Fitting a nanobody to a loop and helix of an HNH endonuclease domain

How does a binder grip a surface where greasy side chains sit among charged ones, next to a loop with exposed backbone? Covering the hydrophobic groups releases water, but every polar group buried along with them needs a new partner. That is the problem posed by this site on an HNH endonuclease domain-containing protein from Coprobacillaceae.

The target sequence: MQEGKIIDFYTGDILEQNDISLDHVIPWSFMYSDDIWNLVITSKSVNSKKSNSIPSEETIKKLEIRNKELLDILKEGNKYYQELKLAIKNDYVQKFYISYKL

The starting nanobody: QWQLVESGGGLVQAGGSLRLSCTASGFPISQVNVAWYRQTAGNEREWVAFINSSGSTFYAKSVKGRFTISRDNAKNTVYLQMNSLKPEDTAVYYCATILVGTVFGDMPAYWGQGTPVTVSS

Modelled complex:
């Protein structure tokens, strides 16, 4: 892909600059945090449509893989590196997903 | 260990065809977005084709209509079918996973080692 393009996490579509929205895969109303391991970029319409619905198992697996890919790109000096490394080590995606579904 | 391995490159005459393979190990190819890039000596890698995890495909203008990207989840493999090859398609071809959906933009995360393709006139 060309550098500088933003691709929707859920759909894989290329997003226009004015349609970019930040989304909590496990909803903010449950997490009460803005941690990078749970944040993705999507369109405003997909974000609105998703609301507080329970993410699918497929979506959760995509997020886990995304986090490993992101950690490999980030350097130790990046302010998000340690947060992401800790979240992966402690399996936060699965831990909070299971809690949210209960 | 997560790896991508390309294969299928070689020497072919102009007008000919080749199929490249990109096989993943350590993770399911169905859960990632994959692109093909190519590189000629002295130049930066050039994007060629992209398949997202949902199966949608996208192509660079220079290859659209001649190249087809596809995925076989059972074989954990992404293919690049290259038809009507031209001498300017001569390059080392790389597959990579593409990180998407972050504030950092899309970018390659894991790369294969590359497979050379030579198209003779």
């Amino acid at each position: 892909m060309q550098e500088g393009k933003i691709i929707d996490f859920y759909t894989g579509d290329i997003l226009e600059q004015n349609d970019i929205s930040l989304d909590h895969v496990i909803p903010w109303s449950f997490m009460y945090s803005d941690d990078i391991w749970n944040l993705v970029i999507t369109s405003k319409s997909v974000n609105s449509k998703k609301s507080n619905s329970i993410p699918s198992e497929e979506t959760i697996k995509k997020l886990e893989i995304r986090n490993k890919e992101l950690l490999d790109i980030l350097k130790e000096g990046n302010k998000y590196y340690q947060e992401l490394k800790l979240a992966i080590k402690n399996d936060y995606v699965q831990k909070f997903y299971i809690s949210y579904k209960l | 260990q997560w790896q991508l391995v390309e294969s299928g490159g070689g020497l072919v005459q102009a007008g000919g065809s080749l199929r490249l393979s990109c096989t993943a190990s350590g993770f399911p190819i169905s859960q990632v977005n994959v692109a093909w890039y190519r590189q000629t000596a002295g130049n930066e890698r050039e994007w060629v084709a992209f398949i997202n995890s949902s199966g949608s495909t996208f192509y660079a203008k220079s290859v659209k209509g001649r190249f087809t990207i596809s995925r076989d989840n059972a074989k954990n493999t992404v293919y690049l079918q290259m038809n009507s090859l031209k001498p300017e398609d001569t390059a080392v071809y790389y597959c990579a996973t593409i990180l998407v959906g972050t504030v950092f933009g899309d970018m390659p995360a894991y790369w294969g080692q590359g497979t050379p393709v030579t198209v003779s006139s």

All structures and binding outcomes here are computed predictions, not assay results. Each design mutates the best nanobody so far, called the working design. Residues are numbered sequentially along each chain rather than by an antibody scheme, and the nanobody's binding loops are CDR1, CDR2 and CDR3.

1. The first design puts isoleucine in place of Gly101, a CDR3 residue whose backbone hydrogen-bonds to the backbones of target Ile7 and Ile41. For this variant, predicted binding deteriorates. No reliable bound arrangement emerges, perhaps because a side chain keeps the backbones apart. The starting nanobody remains the working design.

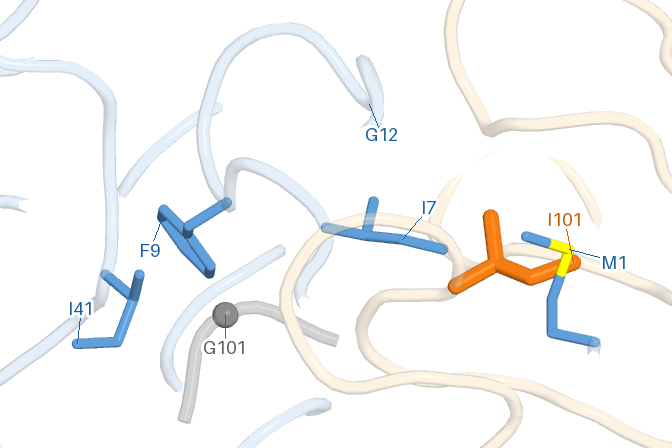
Isoleucine in place of Gly101, overlaid on the earlier pose near target Ile7 and Ile41, with the old residue gray, the new one orange and the target's residues blue. Only one of the repeated predictions is pictured each time, with dashes for its possible hydrogen bonds; some don't hold up in repeat predictions, and the text doesn't count them.

2. In CDR2, threonine goes in place of Asn52, which rests against target Gly12. This mutation yields a looser binder in the prediction. Its placement is uncertain, though a shorter, branched side chain may fit the target loop less well than asparagine does.

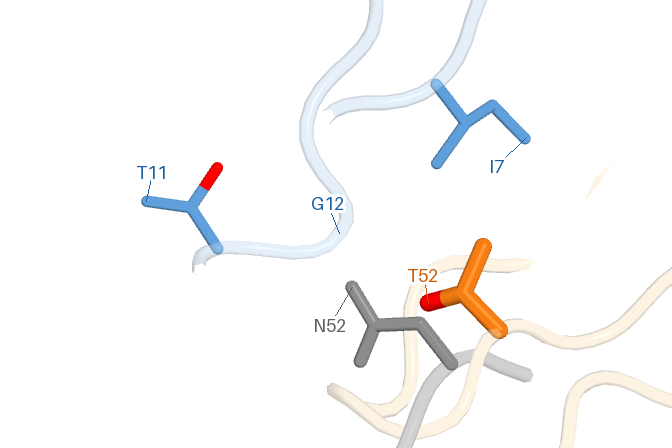
Threonine in place of Asn52, near target Thr11 and Gly12.

3. This design has glutamate in place of Met107 and leucine in place of Pro108, both in CDR3. The methionine leans on target Ile73, which the proline only grazes. Incorporating the pair is expected to reduce affinity. The complex is poorly defined. A charge beside isoleucine could be costly, as could losing proline's stiffness.

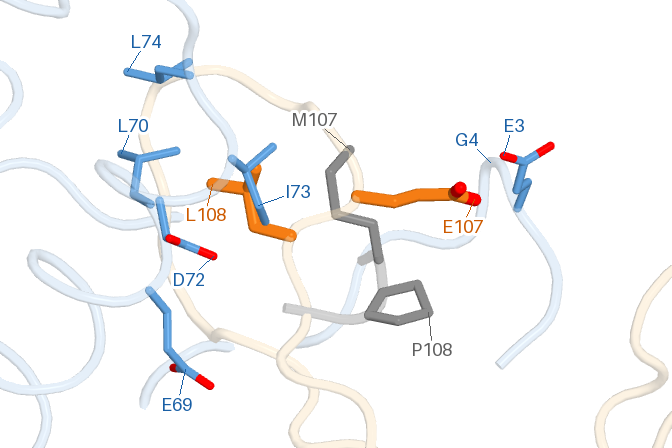
Glutamate in place of Met107 and leucine in place of Pro108, overlaid on the earlier pose near target Ile73.

4. Next comes tyrosine in place of Ser53, a CDR2 residue that hydrogen-bonds to target Lys62. Under this mutation, predicted affinity goes up sharply. The ring lies against target Tyr10, Thr11, Gly12 and Lys62. Nearby, binder Asn33 gains a hydrogen bond to the target's Gly12 backbone, and binder Asn52 gains one to target Asp13. The ring probably fills space between loop and helix, steadying its neighbours. This becomes the working design.

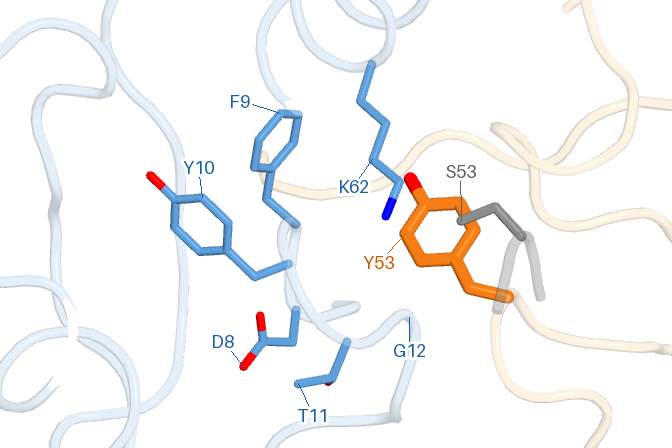
Tyrosine in place of Ser53, with target Tyr10, Thr11, Gly12 and Lys62.

5. Phenylalanine in place of Pro28, in CDR1, accompanies methionine in place of Leu99, in CDR3. The proline touches target Lys61, and the leucine nestles among target Arg66, Glu69, Leu70 and Ile73. In the calculations, the pair appears to compromise binding severely. The phenylalanine finds no lasting partner, the methionine misses Leu70, and other CDR1 contacts drop away. Either mutation could be responsible.

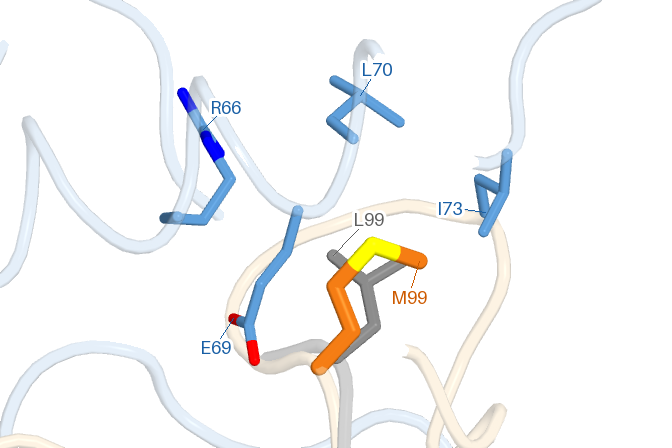
Methionine in place of Leu99, among target Arg66, Glu69, Leu70 and Ile73.

6. CDR3 receives alanine in place of Thr102, which contacts target Arg66 and Leu70, and methionine in place of Phe104, which contacts target Leu70 and Leu74. The change seems to hurt predicted binding badly. No convincing complex forms, possibly because together the mutations thin the cover over Leu70.

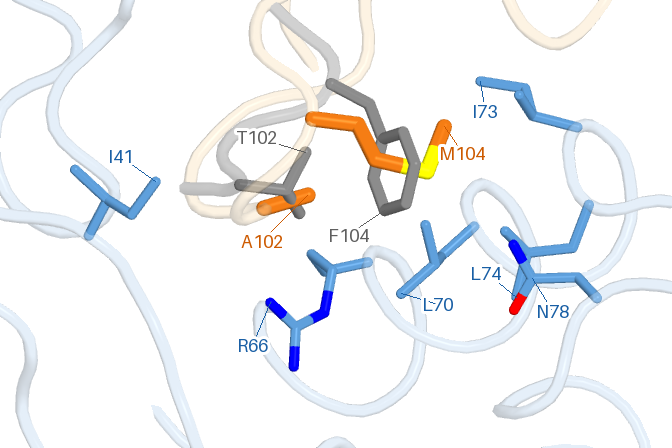
Alanine in place of Thr102 and methionine in place of Phe104, near target Arg66, Leu70 and Leu74.

7. Here arginine goes in place of Gly101 and tyrosine in place of Gly105. The former glycine's backbone bonds to target Ile7, Ile41 and Arg66, while the latter skims target Gly4, Lys5 and Ile6. For this variant, modelled binding deteriorates steeply. The nanobody has no dependable placement, and crowding by either large side chain is a plausible cause.

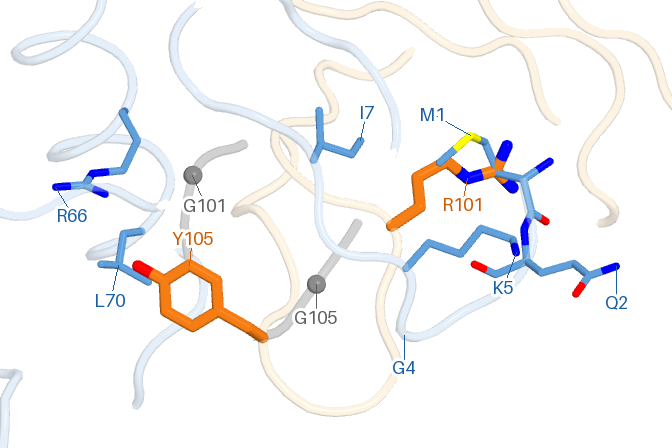
Arginine in place of Gly101 and tyrosine in place of Gly105, overlaid on the earlier pose near target Lys5, Ile7 and Arg66.

8. This design tries serine in place of Asn52, which now both touches target Gly12 and bonds to target Asp13. The mutation is predicted to yield a much looser binder. Serine bonds to the Gly12 backbone, but the Asp13 link disappears, as does binder Asn33's bond to Gly12. Serine is probably too short to sustain that network.

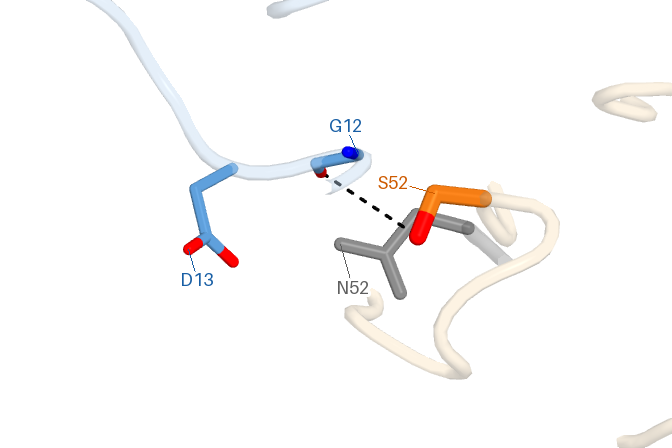
Serine in place of Asn52, beside target Gly12 and Asp13.

9. Threonine goes in place of Gly101, where the binder's backbone meets target Ile7, Ile41 and Arg66. Incorporating it is expected to reduce affinity greatly. No trustworthy pose results. Threonine branches close to the backbone, as isoleucine does, and may obstruct the same approach.

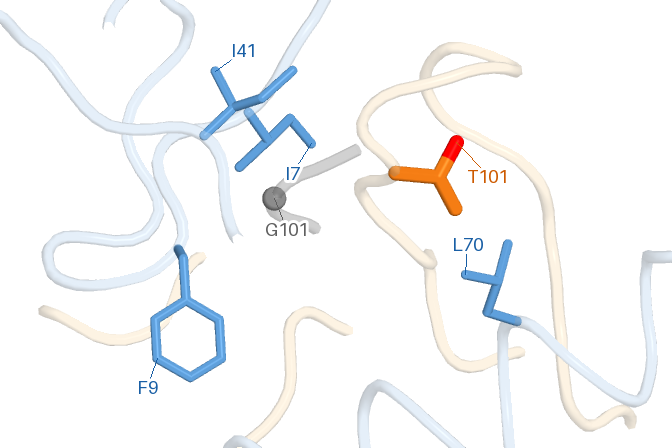
Threonine in place of Gly101, overlaid on the earlier pose near target Ile7, Phe9 and Ile41.

10. CDR1 takes tyrosine in place of Gln31, which hydrogen-bonds to target Glu58 and touches target Lys62 and Ile65. Under this mutation, computed affinity goes up. Tyrosine lies along those residues and also reaches target Lys61, which binder Pro28 releases. A broad ring against the carbon stems of charged side chains seems to outweigh the lost hydrogen bond. Tyr31 joins Tyr53 in the working design.

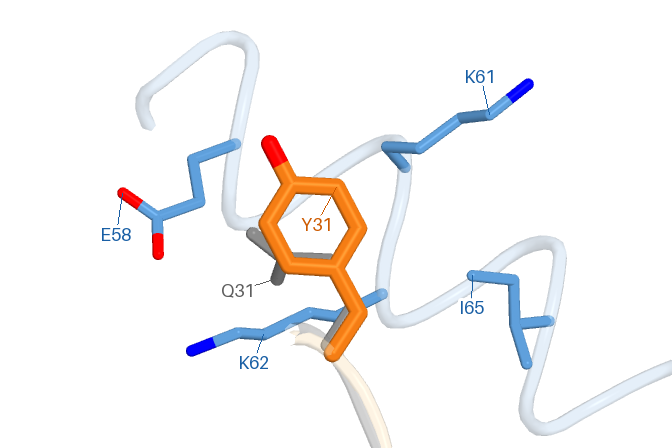
Tyrosine in place of Gln31, with target Glu58, Lys61, Lys62 and Ile65.

11. Arginine in place of Gly101 is paired with phenylalanine in place of Asp106. The glycine bonds to target Ile7, Ile41 and Arg66. The CDR3 aspartate sits against target Met1, Gly4 and Ile7 and bonds to the backbone of target Lys5. In the model, the pair appears to compromise binding heavily. No clear binding mode remains. Arginine may crowd the interface, and phenylalanine cannot make aspartate's side-chain hydrogen bond.

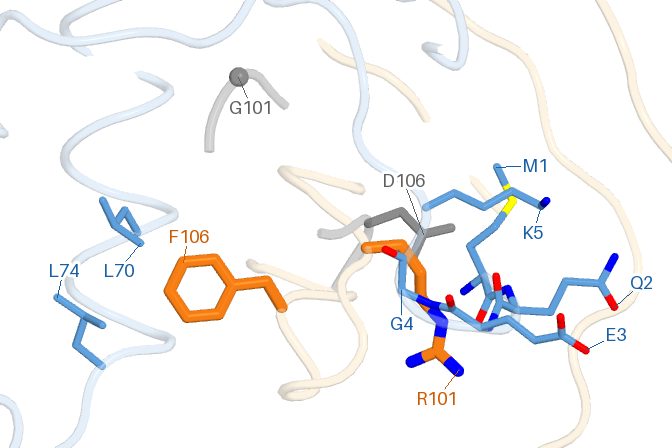
Arginine in place of Gly101 and phenylalanine in place of Asp106, overlaid on the earlier pose near target Met1, Gly4 and Lys5.

12. Serine in place of Asn52 returns, now alongside binder Tyr31, with the asparagine still engaging target Gly12 and Asp13. The change seems to hurt predicted binding greatly. The Asp13 bond and binder Asn33's bond vanish again, and binder Tyr53 loses touch with target Thr11 and Gly12. This suggests that asparagine also helps to position its neighbours.

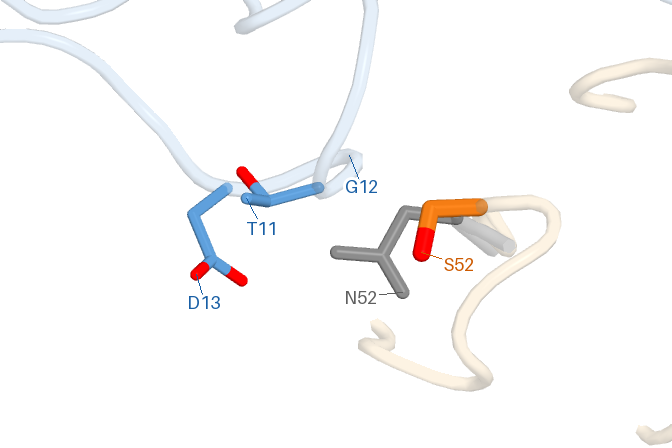
Serine in place of Asn52, near target Thr11, Gly12 and Asp13.

13. This design puts asparagine in place of Leu99, amid target Arg66, Glu69, Leu70 and Ile73. For this variant, binding is predicted to deteriorate. Asparagine keeps those neighbours and adds hydrogen bonds to Glu69 and the Arg66 backbone, while binder Val100 loses target Phe9. The new bonds probably fail to repay the cost of taking an amide out of water and giving up leucine's fit.

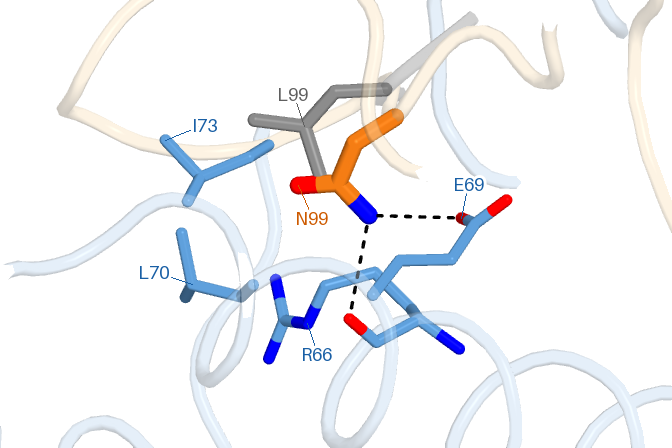
Asparagine in place of Leu99, among target Arg66, Glu69, Leu70 and Ile73.

14. Methionine goes in place of Phe58, a CDR2 residue with no consistent target contact, and proline in place of Phe104, which touches target Leu70 and Leu74. Together they yield a tighter binder in the prediction. Methionine reaches target Ile14, and proline settles on target Ile73. New hydrophobic contact or a stiffer CDR3 could explain the gain, but the two effects cannot be separated. Both mutations enter the working design.

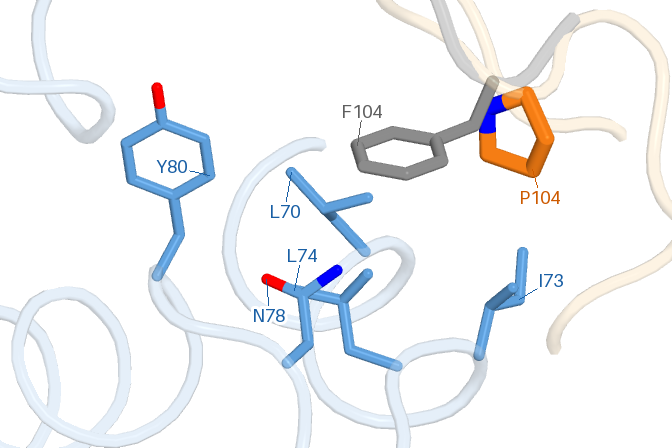
Proline in place of Phe104, near target Leu70, Ile73 and Leu74.

15. Alanine in place of Gly101 comes with leucine in place of Pro104. The glycine bonds to target Ile7, Ile41 and Arg66, and the proline rests on target Ile73. Incorporating both is expected to reduce affinity sharply. The model finds no settled pose, which could reflect crowding by alanine, a floppier loop, or both.

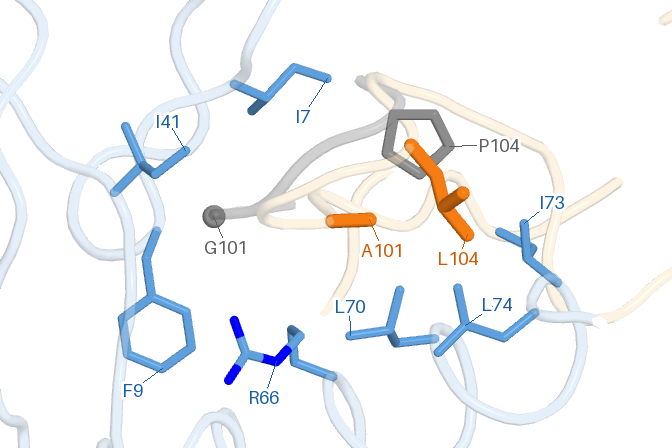
Alanine in place of Gly101 and leucine in place of Pro104, overlaid on the earlier pose near target Ile7, Ile41 and Ile73.

16. Arginine goes in place of Tyr53, which bonds to the backbone of target Phe9 and spans target Tyr10, Thr11, Gly12 and Lys62. Under this mutation, predicted affinity goes down steeply. Arginine keeps the Phe9 bond but gives up the packing along the loop and brings its positive charge close to Lys62. Poorer fit and repulsion probably both contribute.

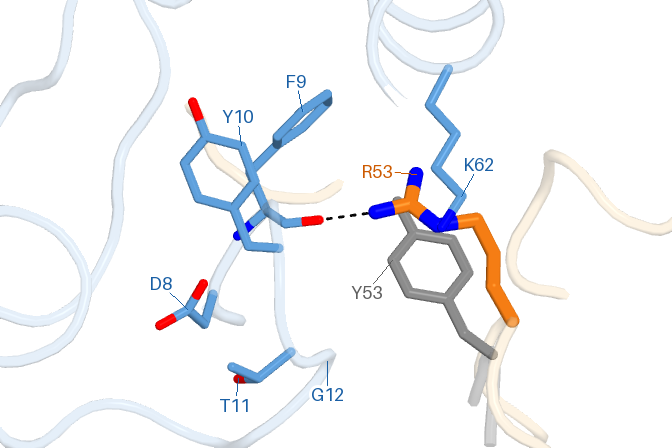
Arginine in place of Tyr53, with target Phe9, Tyr10 and Lys62.

17. Isoleucine in place of Phe50, in CDR2, is combined with valine in place of Leu99. The phenylalanine covers target Met1 and Ile7, and the leucine meets the target helix around Leu70. Computationally, the pair appears to compromise binding. Isoleucine only brushes Met1, and valine falls short of Leu70, so either smaller side chain may leave a gap.

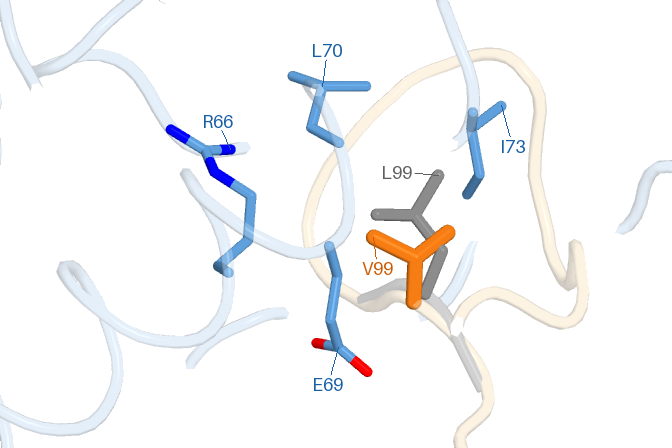
Valine in place of Leu99, among target Arg66, Glu69, Leu70 and Ile73.

18. The end of CDR3 takes methionine in place of Ala109, which touches target Glu69 and Ile73, and tryptophan in place of Tyr110, which touches target Lys68, Glu69 and Asp72. The change seems to hurt modelled binding severely. Methionine keeps alanine's partners, while tryptophan trades Lys68 for target Ile65 and bonds to Asp72. Binder Leu99 loses target Leu70, hinting that the added bulk shifts CDR3, but the contacts do not fully explain so large a drop.

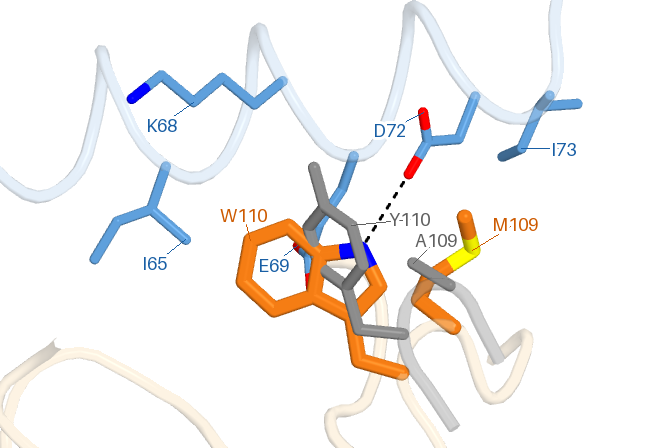
Methionine in place of Ala109 and tryptophan in place of Tyr110, near target Ile65, Glu69, Asp72 and Ile73.

19. Alanine in place of Gly101, on its own, adds just a methyl group where the backbone bonds to target Ile7, Ile41 and Arg66. For this variant, predicted binding deteriorates drastically. No credible bound structure emerges, suggesting that even a methyl group is too much for the available space or the backbone's shape.

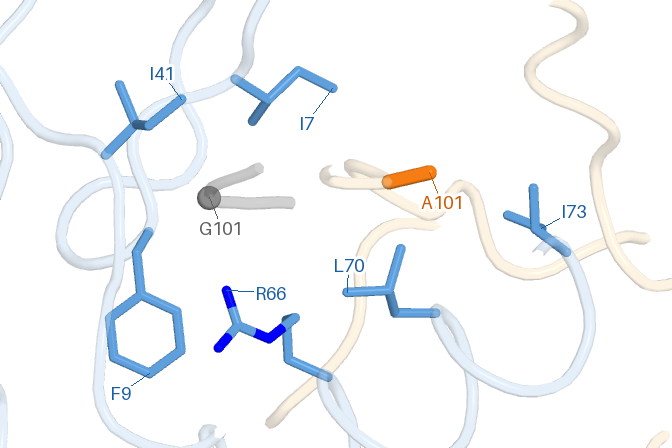
Alanine in place of Gly101, overlaid on the earlier pose near target Ile7, Ile41 and Arg66.

The best of the series is design 14, which carries tyrosine in place of both Gln31 and Ser53, methionine in place of Phe58 and proline in place of Phe104. It is predicted to bind far better than the starting nanobody, and its interface is modelled with confidence.

Its sequence: QWQLVESGGGLVQAGGSLRLSCTASGFPISYVNVAWYRQTAGNEREWVAFINYSGSTMYAKSVKGRFTISRDNAKNTVYLQMNSLKPEDTAVYYCATILVGTVPGDMPAYWGQGTPVTVSS

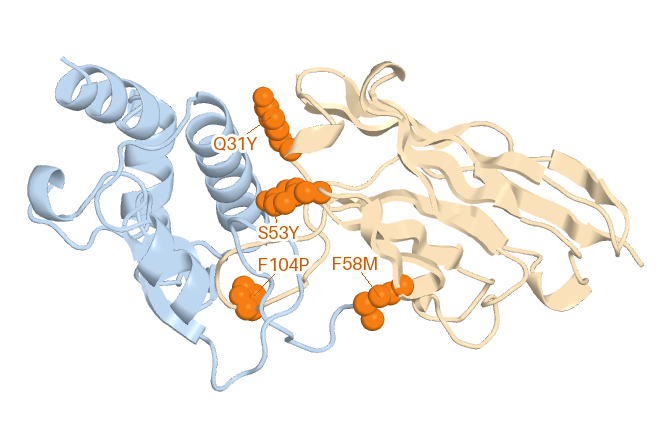
The whole final complex, with the target pale blue, the binder pale orange and the side chains that differ from the start as orange spheres.

What does this target want from a binder? The predictions favor a CDR3 that meets it backbone to backbone, with glycine at binder position 101. They favor tyrosine at binder position 53, bridging the target's loop and helix, and at 31, lying along the helix. Asparagine suits binder position 52, where it reaches target Asp13, and leucine suits 99, against target Leu70 and Ile73. Binder Phe50, Met58, Thr102, Pro104, Asp106, Met107, Ala109 and Tyr110 complete much of the interface, mostly through packing, with the aspartate bonding to target backbone. Their individual value is less certain, because they change only in paired mutations.

The predictions argue against adding a side chain at binder position 101, shortening Asn52, making position 99 polar or placing a positive charge beside target Lys62. They also disfavor enlarging binder positions 109 and 110 together, and giving up a snug hydrophobic fit for the sake of an extra hydrogen bond.